Side-chain swaps in a nanobody designed against a HicB-like antitoxin

The target was a protein containing a HicB-like antitoxin domain, and the sequence used may represent only that domain. Its binding site combined strand residues, acidic loops and a helical face that carried both nonpolar side chains and glutamates.

Target sequence: MKDHYTVEVFWSDEDKGFIAFVHELEGCSAWGETREAALREVETAIGLWLEAAKEMGRQIPLPNPPALSFH

Starting binder, a nanobody (VHH) of 126 residues: QVQLVESGGGLVQAGDSLRLSCAASGRTSSRAPSGWFRQALGKEREFVAVIVGREGNTYYTDSVKGRFTISRDNAKNTVYLQMNSLKPEDTAVYYCARSQIFVDIGVELEKLYSYWGQGTQVTVSS

A model of the two together, with the target as the first chain:
């Protein structure tokens, strides 16, 4: 199964670091001191989320990339 | 780099209470899952308790529910485990663990946790 989920990385003043957030997977994110660290941690989070969802019988969301519209 | 420093272990009698502390140093998020695992001699390490998220949701293994309470002090970057009504079967090395992942799923799994303390011995005599 390909893992083409959309990840957004942004600075969080509350967490004093970067958050990597997975749009299609509710409640799936990770923290890092750098953008790169947050991205590495979120790969682990995706794997754990999918594993737990399968065990619980939850439907696995399909990737839903954003439509690209540039002005 | 995150370092975890545990304290509060020791030798006590059945029925006594102990409070374990885990102070974190380095850059962390206050929302990250923080928890306690334990390993009795000759057994696999097992989940005990975790606190996660902005609201501080807590999860416990069944054998400690009602006796153990996990809490945190975000100003001190410290997580506590209050252990009441201790039993000989609670004897173990207790490990503090911290994650960089913000999920409510799988919080009992060791692979969620990237940082671990060195462990503190709790011995409960009958």
């Amino acid at each position: 199964m390909k893992d083409h989920y959309t990840v957004e990385v942004f600075w969080s003043d509350e967490d004093k670091g970067f958050i990597a957030f997975v749009h299609e997977l509710e409640g799936c994110s990770a923290w890092g001191e750098t953008r790169e660290a947050a991205l590495r941690e979120v790969e682990t989070a995706i794997g754990l989320w999918l594993e737990a969802a399968k065990e619980m019988g939850r439907q696995i969301p399909l990737p839903n990339p954003p439509a690209l519209s540039f002005h | 780099q995150v370092q975890l420093v545990e304290s509060g272990g020791g030798l006590v009698q059945a029925g006594d209470s102990l409070r374990l502390s885990c102070a974190a140093s380095g850059r962390t998020s206050s929302r990250a899952p923080s928890g306690w695992f334990r390993q009795a001699l000759g057994k696999e390490r097992e989940f005990v308790a975790v606190i996660v998220g902005r609201e501080g949701n807590t999860y416990y293994t069944d054998s400690v529910k009602g006796r153990f309470t996990i809490s945190r002090d975000n100003a001190k970057n410290t997580v506590y485990l209050q252990m009441n009504s201790l039993k000989p079967e609670d004897t173990a090395v207790y490990y503090c663990a911290r994650s960089q992942i913000f999920v409510d799923i799988g919080v009992e799994l060791e692979k969620l946790y990237s940082y671990w303390g060195q462990g503190t011995q709790v011995t409960v005599s009958s």

All structures and binding outcomes described here were computed predictions, and none was measured. Numbering is sequential along each chain, without an antibody scheme.

In the starting model, the binder's third binding loop, CDR3, formed backbone hydrogen bonds with the target strand at S29 and W31 and lay against the helix from E41 to A52. Arginines in CDR1 and CDR2 paired with target E14, D15 and E33. Each variant was compared with the parent sequence, meaning the best design up to that point, and replaced it only if predicted to bind better.

1. The swap K111F replaced a CDR3 lysine that lay against target L48 and formed a salt bridge with E51. In the model, the variant seemed to bind about as strongly as the parent sequence. The phenylalanine touched target L48, E51 and A52, while binder Q100 lost its backbone hydrogen bond to target W31. New packing may have balanced the lost polar contacts. The swap was not kept.

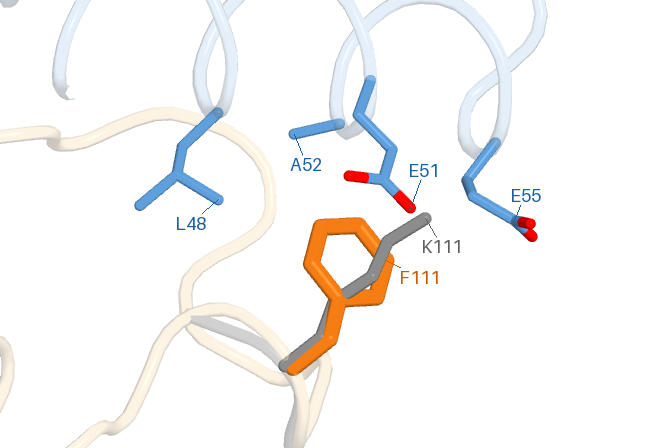
K111F beside target L48, E51, A52 and E55, with the old binder laid onto the new pose, the old side chain gray, the new one orange and target residues blue. These views use one predicted model apiece and draw its polar contacts as dashes; the discussion ignores those that don't recur across predictions.

2. N57S shortened a CDR2 residue that had no stable contact with the target. The complex was predicted to hold about as tightly as that of the parent sequence. Serine made no stable contact either, and although binder I105 left target W49, this had no apparent cost. N57 remained.

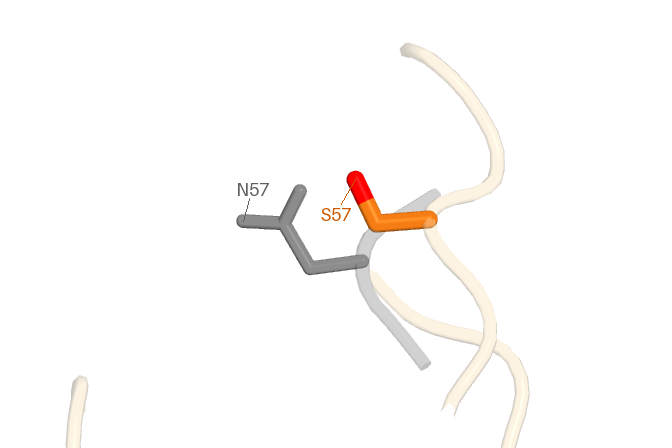
N57S, with no target residue near enough to be drawn.

3. S114D put a negative charge on a CDR3 position that had only grazed target E41. Against the parent sequence, it was predicted to leave binding essentially unchanged. The aspartate made no lasting target contact, which may have spared it repulsion from that glutamate. The swap was set aside.

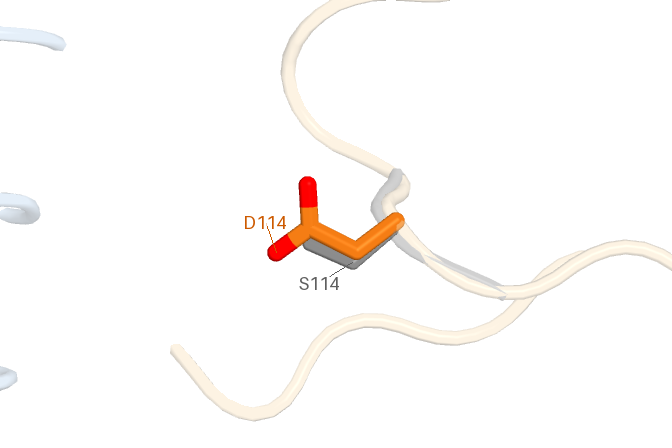
S114D, with the old binder laid onto the new pose and no target residue near enough to be drawn.

4. Q100K altered a CDR3 glutamine that rested on target W31 and E41 and shared a backbone hydrogen bond with W31. Per the model, binding moved neither up nor down appreciably from that of the parent sequence. Lysine formed a salt bridge with E41 but lost both interactions with W31, plausibly an even exchange. Q100 stayed.

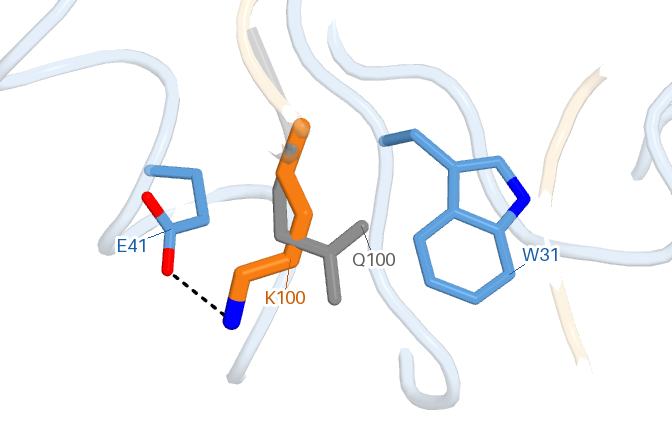
Q100K beside target W31 and E41.

5. Q100R and F102L were made together in CDR3. The glutamine had contacted target W31 and E41, while the phenylalanine had lain against target I19 and W31 and bonded to the backbone of target S29. Predicted binding paralleled that of the parent sequence. Arginine paired with E41, and leucine kept the backbone bond while settling against target S29 and A30. A smaller nonpolar side chain thus seemed acceptable at 102 in this combination, but neither swap was kept.

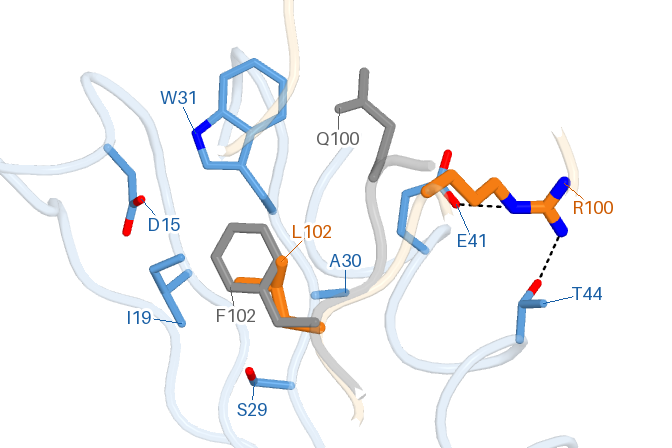
F102L and Q100R among target D15, I19, S29, A30, W31, E41 and T44.

6. R31F removed a CDR1 arginine that formed a salt bridge with target D15. Computed binding was on par with that of the parent sequence. The ring rested against D15, and binder F102 lost contact with target W31. This particular charge pair appeared dispensable, although the parent sequence retained R31.

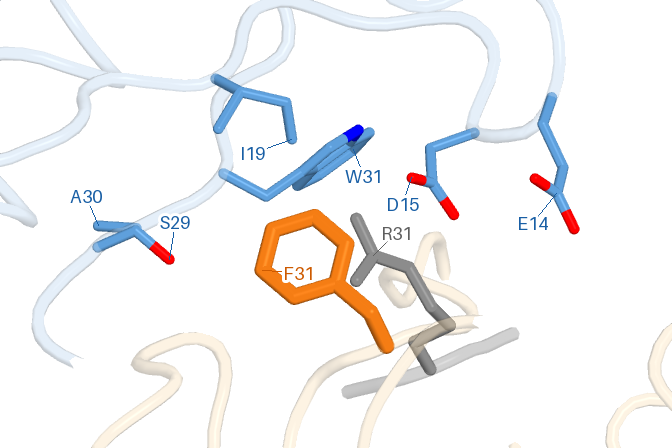
R31F near target E14, D15, I19, S29, A30 and W31.

7. R54L and I101L replaced a CDR2 arginine paired with target E14 and a CDR3 isoleucine seated on target T44 and A45. The modeled variant seemed to bind about as strongly as the parent sequence. L54 only brushed E14, whereas L101 kept the helix contacts and added target E41. Extra packing may have offset the lost charge pairing, but the two effects could not be separated. Neither swap was carried forward.

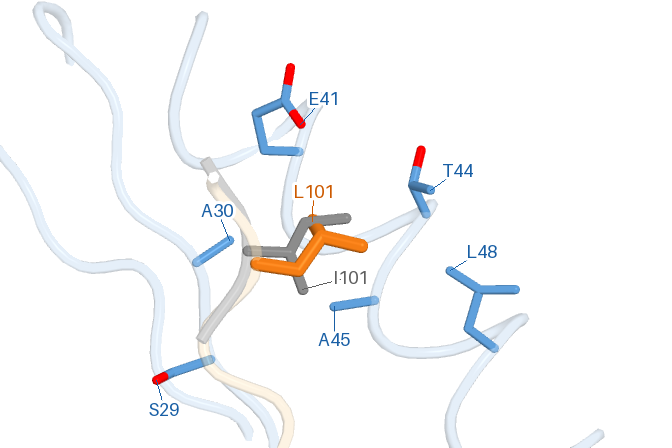
I101L beside target S29, A30, E41, T44, A45 and L48.

8. L109N exchanged a CDR3 leucine, which had no stable target contact, for a small polar residue. The complex was predicted to hold more tightly than that of the parent sequence. Asparagine only skimmed target L48 and E51, but binder R54 gained a salt bridge to target D15 and binder S114 a hydrogen bond to target E41, while some other contacts lapsed. The benefit was probably indirect, perhaps through the way the loop sat. This variant became the parent sequence.

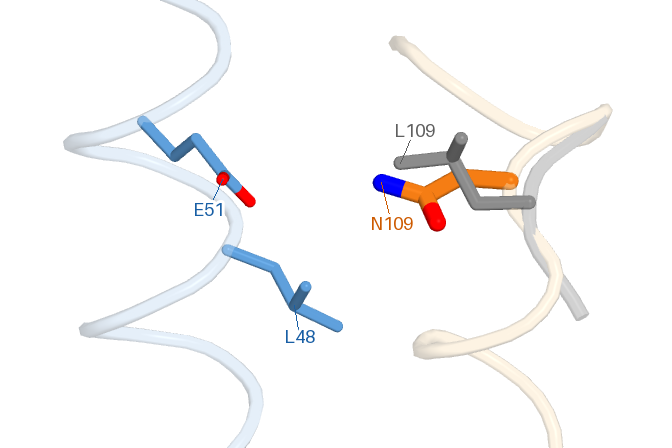
L109N near target L48 and E51.

9. K111F was now made alongside N109, again replacing a lysine that touched target L48 and paired with E51. The variant's predicted binding fell short of that of the parent sequence. This time the ring scarcely reached L48, so the salt bridge was apparently surrendered without the compensating packing seen in variant 1. The same swap could therefore fare differently in a different background. K111 stayed.

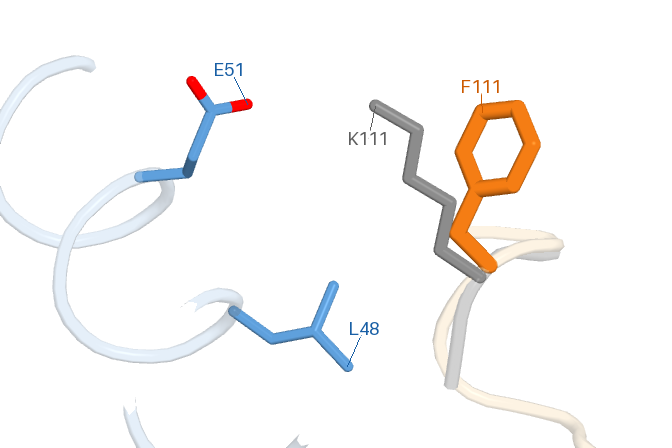
K111F beside target L48 and E51.

10. F102S and K111Q changed the phenylalanine lying on target I19, S29 and W31 and the lysine contacting target L48 and E51. Modeled binding was worse than that of the parent sequence. Serine preserved the backbone hydrogen bond to target S29 but none of the packing, and glutamine only grazed the helix, with no salt bridge. Either loss, or both, could have been responsible. Both swaps were dropped.

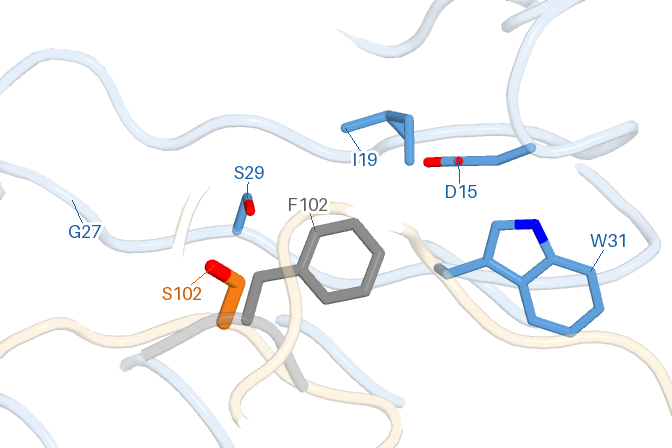
F102S near target D15, I19, G27, S29 and W31.

11. R54S and F102M replaced the arginine now paired with target E14 and D15 and the same strand-facing phenylalanine. By prediction, the variant seemed to bind less strongly than the parent sequence. Methionine kept the backbone bond and covered target I19, S29, A30 and W31, while serine made only slight contact with E14. The lost salt bridges were a plausible cause, although a cost from removing the aromatic ring could not be excluded. Neither swap was kept.

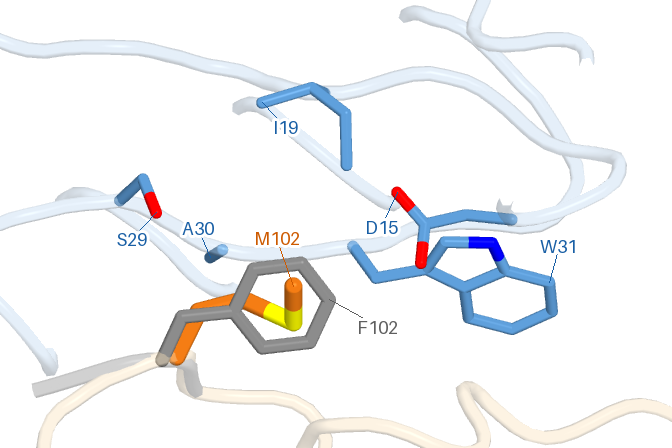
F102M beside target D15, I19, S29, A30 and W31.

12. I101F placed an aromatic ring where isoleucine had rested on target T44 and A45. Against the parent sequence, it was predicted to make a better binder. Phenylalanine kept those contacts and extended to target E41 and L48, and binder Q100 gained a hydrogen bond to E41. An improved fit of this stretch of CDR3 against the helix may have helped, without implying that bulk itself was needed. F101 joined N109 in the parent sequence.

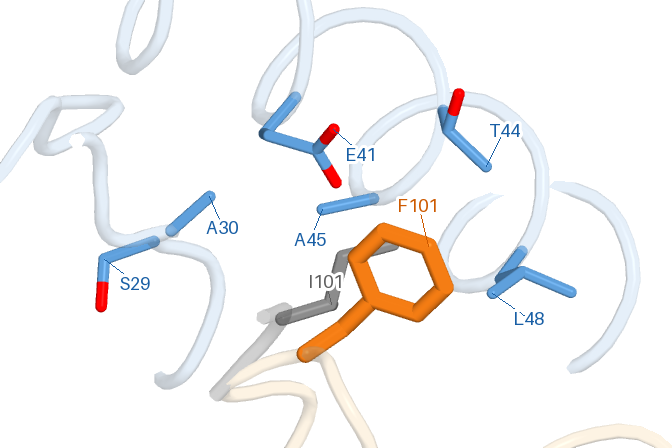
I101F beside target S29, A30, E41, T44, A45 and L48.

13. D104N neutralized a CDR3 aspartate that touched target G27 and shared a backbone hydrogen bond with it. The complex was computed to hold about as tightly as that of the parent sequence. Asparagine made the same contacts, consistent with an interaction that depended on the main chain more than on charge. D104 remained.

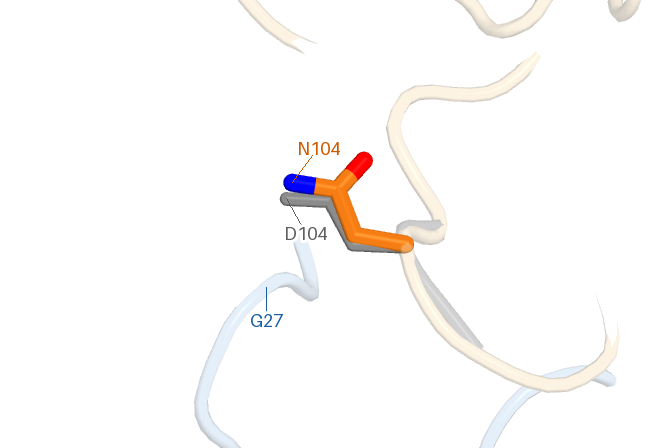
D104N beside target G27.

14. A32I enlarged a CDR1 alanine that had no lasting target contact. Per the model, binding moved sharply downward from that of the parent sequence. Isoleucine made no lasting contact either, and the only addition was between binder F102 and target D15, so the contacts did not explain the drop. The branched side chain may have crowded the binder's own loops. A32 was retained.

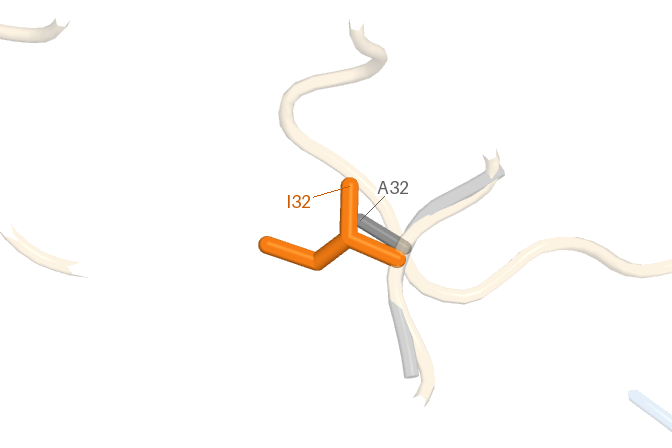
A32I, with no target residue near enough to be drawn.

15. F101V and S114A reduced two CDR3 side chains, the ring spanning target E41, T44, A45 and L48 and a serine by then without stable target contact. The variant was predicted to outperform the parent sequence. Valine nestled against target A30, T44 and A45, alanine stayed clear of the target, and binder R27, S29 and Q100 gained packing on target E33, W31 and E41, respectively. A compact residue between strand and helix may have let its neighbors settle, but neither swap could be credited alone. Both entered the parent sequence.

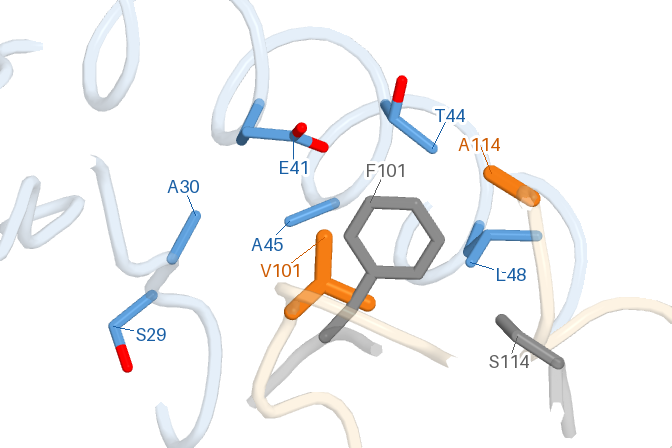
F101V and S114A with target S29, A30, E41, T44, A45 and L48.

16. Q100W replaced the glutamine lying on target W31 and E41. Predicted binding was far worse than that of the parent sequence. Tryptophan kept the backbone bond to W31 and the contact with E41, but no longer packed against W31. Lysine and arginine had lost that packing without evident harm in an earlier background, so the likelier difficulty was a rigid, bulky ring that offered E41 no compensating charge. Q100 stayed.

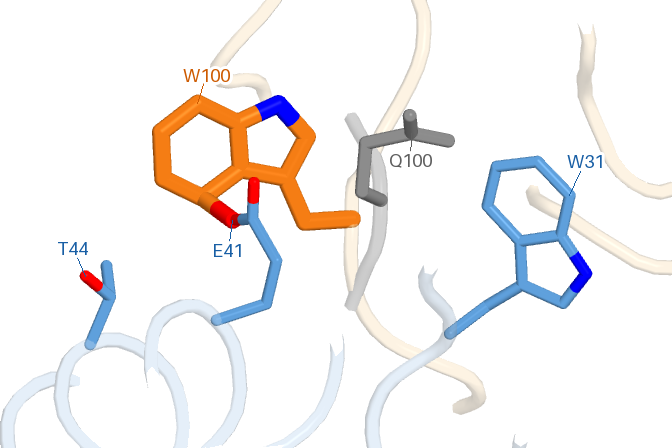
Q100W beside target W31, E41 and T44.

17. S29G removed the side chain of a binder CDR1 serine that leaned on target W31. In the model, the variant seemed to bind far less strongly than the parent sequence. Glycine hardly reached the tryptophan. That loss alone looked small for so large an effect, and added loop flexibility may have contributed. The serine was kept.

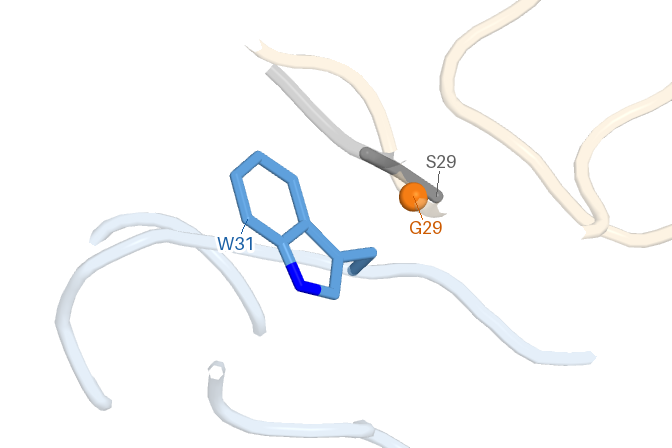
Binder S29G beside target W31.

18. D104N was made again, now in a parent sequence whose aspartate only brushed target G27. The swap was predicted to leave binding about the same. Asparagine had an equally marginal contact, which again suggested that charge mattered little here. The swap was not adopted.

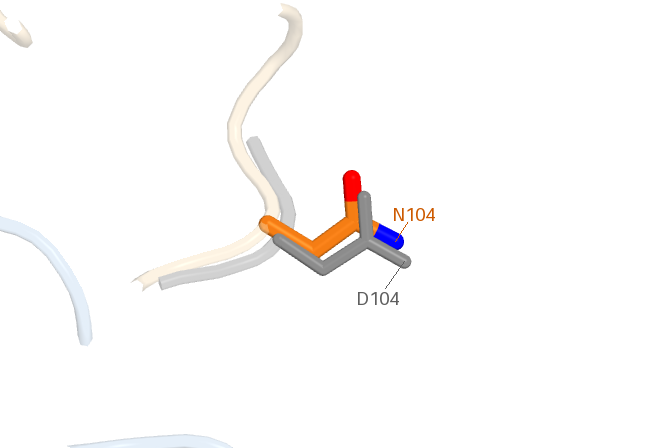
D104N, with no target residue near enough to be drawn.

19. V101Q and K111H replaced the valine on target A30, T44 and A45 and the lysine paired with target E51. The modeled variant seemed to bind about as strongly as the parent sequence. Glutamine hydrogen-bonded to target E41 and lay along T44, A45 and L48. Histidine merely grazed L48, while binder N109 gained a hydrogen bond to target E55. The new polar contacts may have made up for the missing salt bridge. Neither swap was kept.

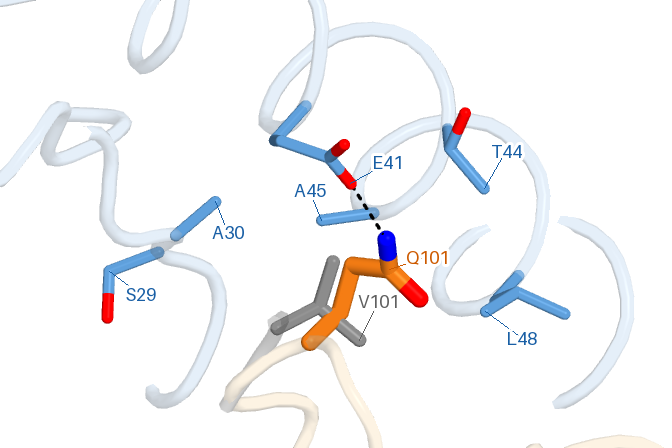
V101Q beside target S29, A30, E41, T44, A45 and L48.

The best design was variant 15, which differed from the start by I101V, L109N and S114A. It was predicted to bind far better than the starting design, and its interface was modeled with confidence.

Final sequence: QVQLVESGGGLVQAGDSLRLSCAASGRTSSRAPSGWFRQALGKEREFVAVIVGREGNTYYTDSVKGRFTISRDNAKNTVYLQMNSLKPEDTAVYYCARSQVFVDIGVENEKLYAYWGQGTQVTVSS

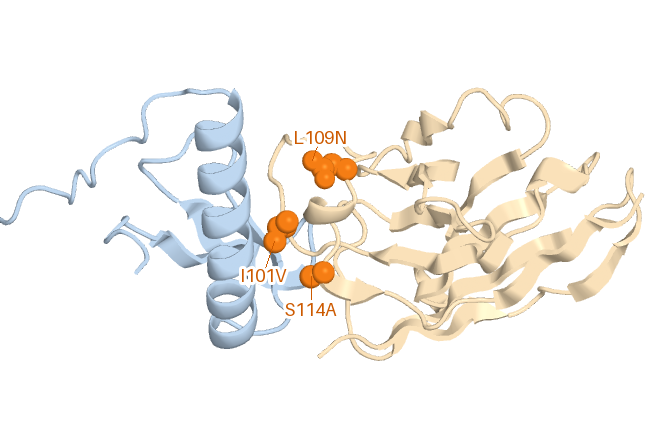
The whole final complex, with the target pale blue, the binder pale orange and the side chains that differ from the start shown as orange spheres.

Taken together, the predictions favored a binder whose CDR3 residues 100 to 103 ran along the target strand and reached onto the helix. Position 100 suited a flexible polar or positive side chain near target E41. Position 101 accepted several side chains that covered target T44 and A45, with valine best when accompanied by A114. Position 102 appeared to suit a sizable nonpolar residue against the strand, and V103, never varied, contacted target C28, A45, L48 and W49. At the edge of the site, asparagine was favored over leucine at 109.

Around this core, the favored design placed binder R54 and R31 at the acidic target loop containing E14 and D15, K111 at target E51, Y115 at target E41, and R27 and S29 against target W31. Individual salt bridges could be given up, generally where other contacts appeared in their place. The predictions argued against removing them without such compensation, and most strongly against tryptophan at binder position 100, isoleucine at 32 and glycine at 29.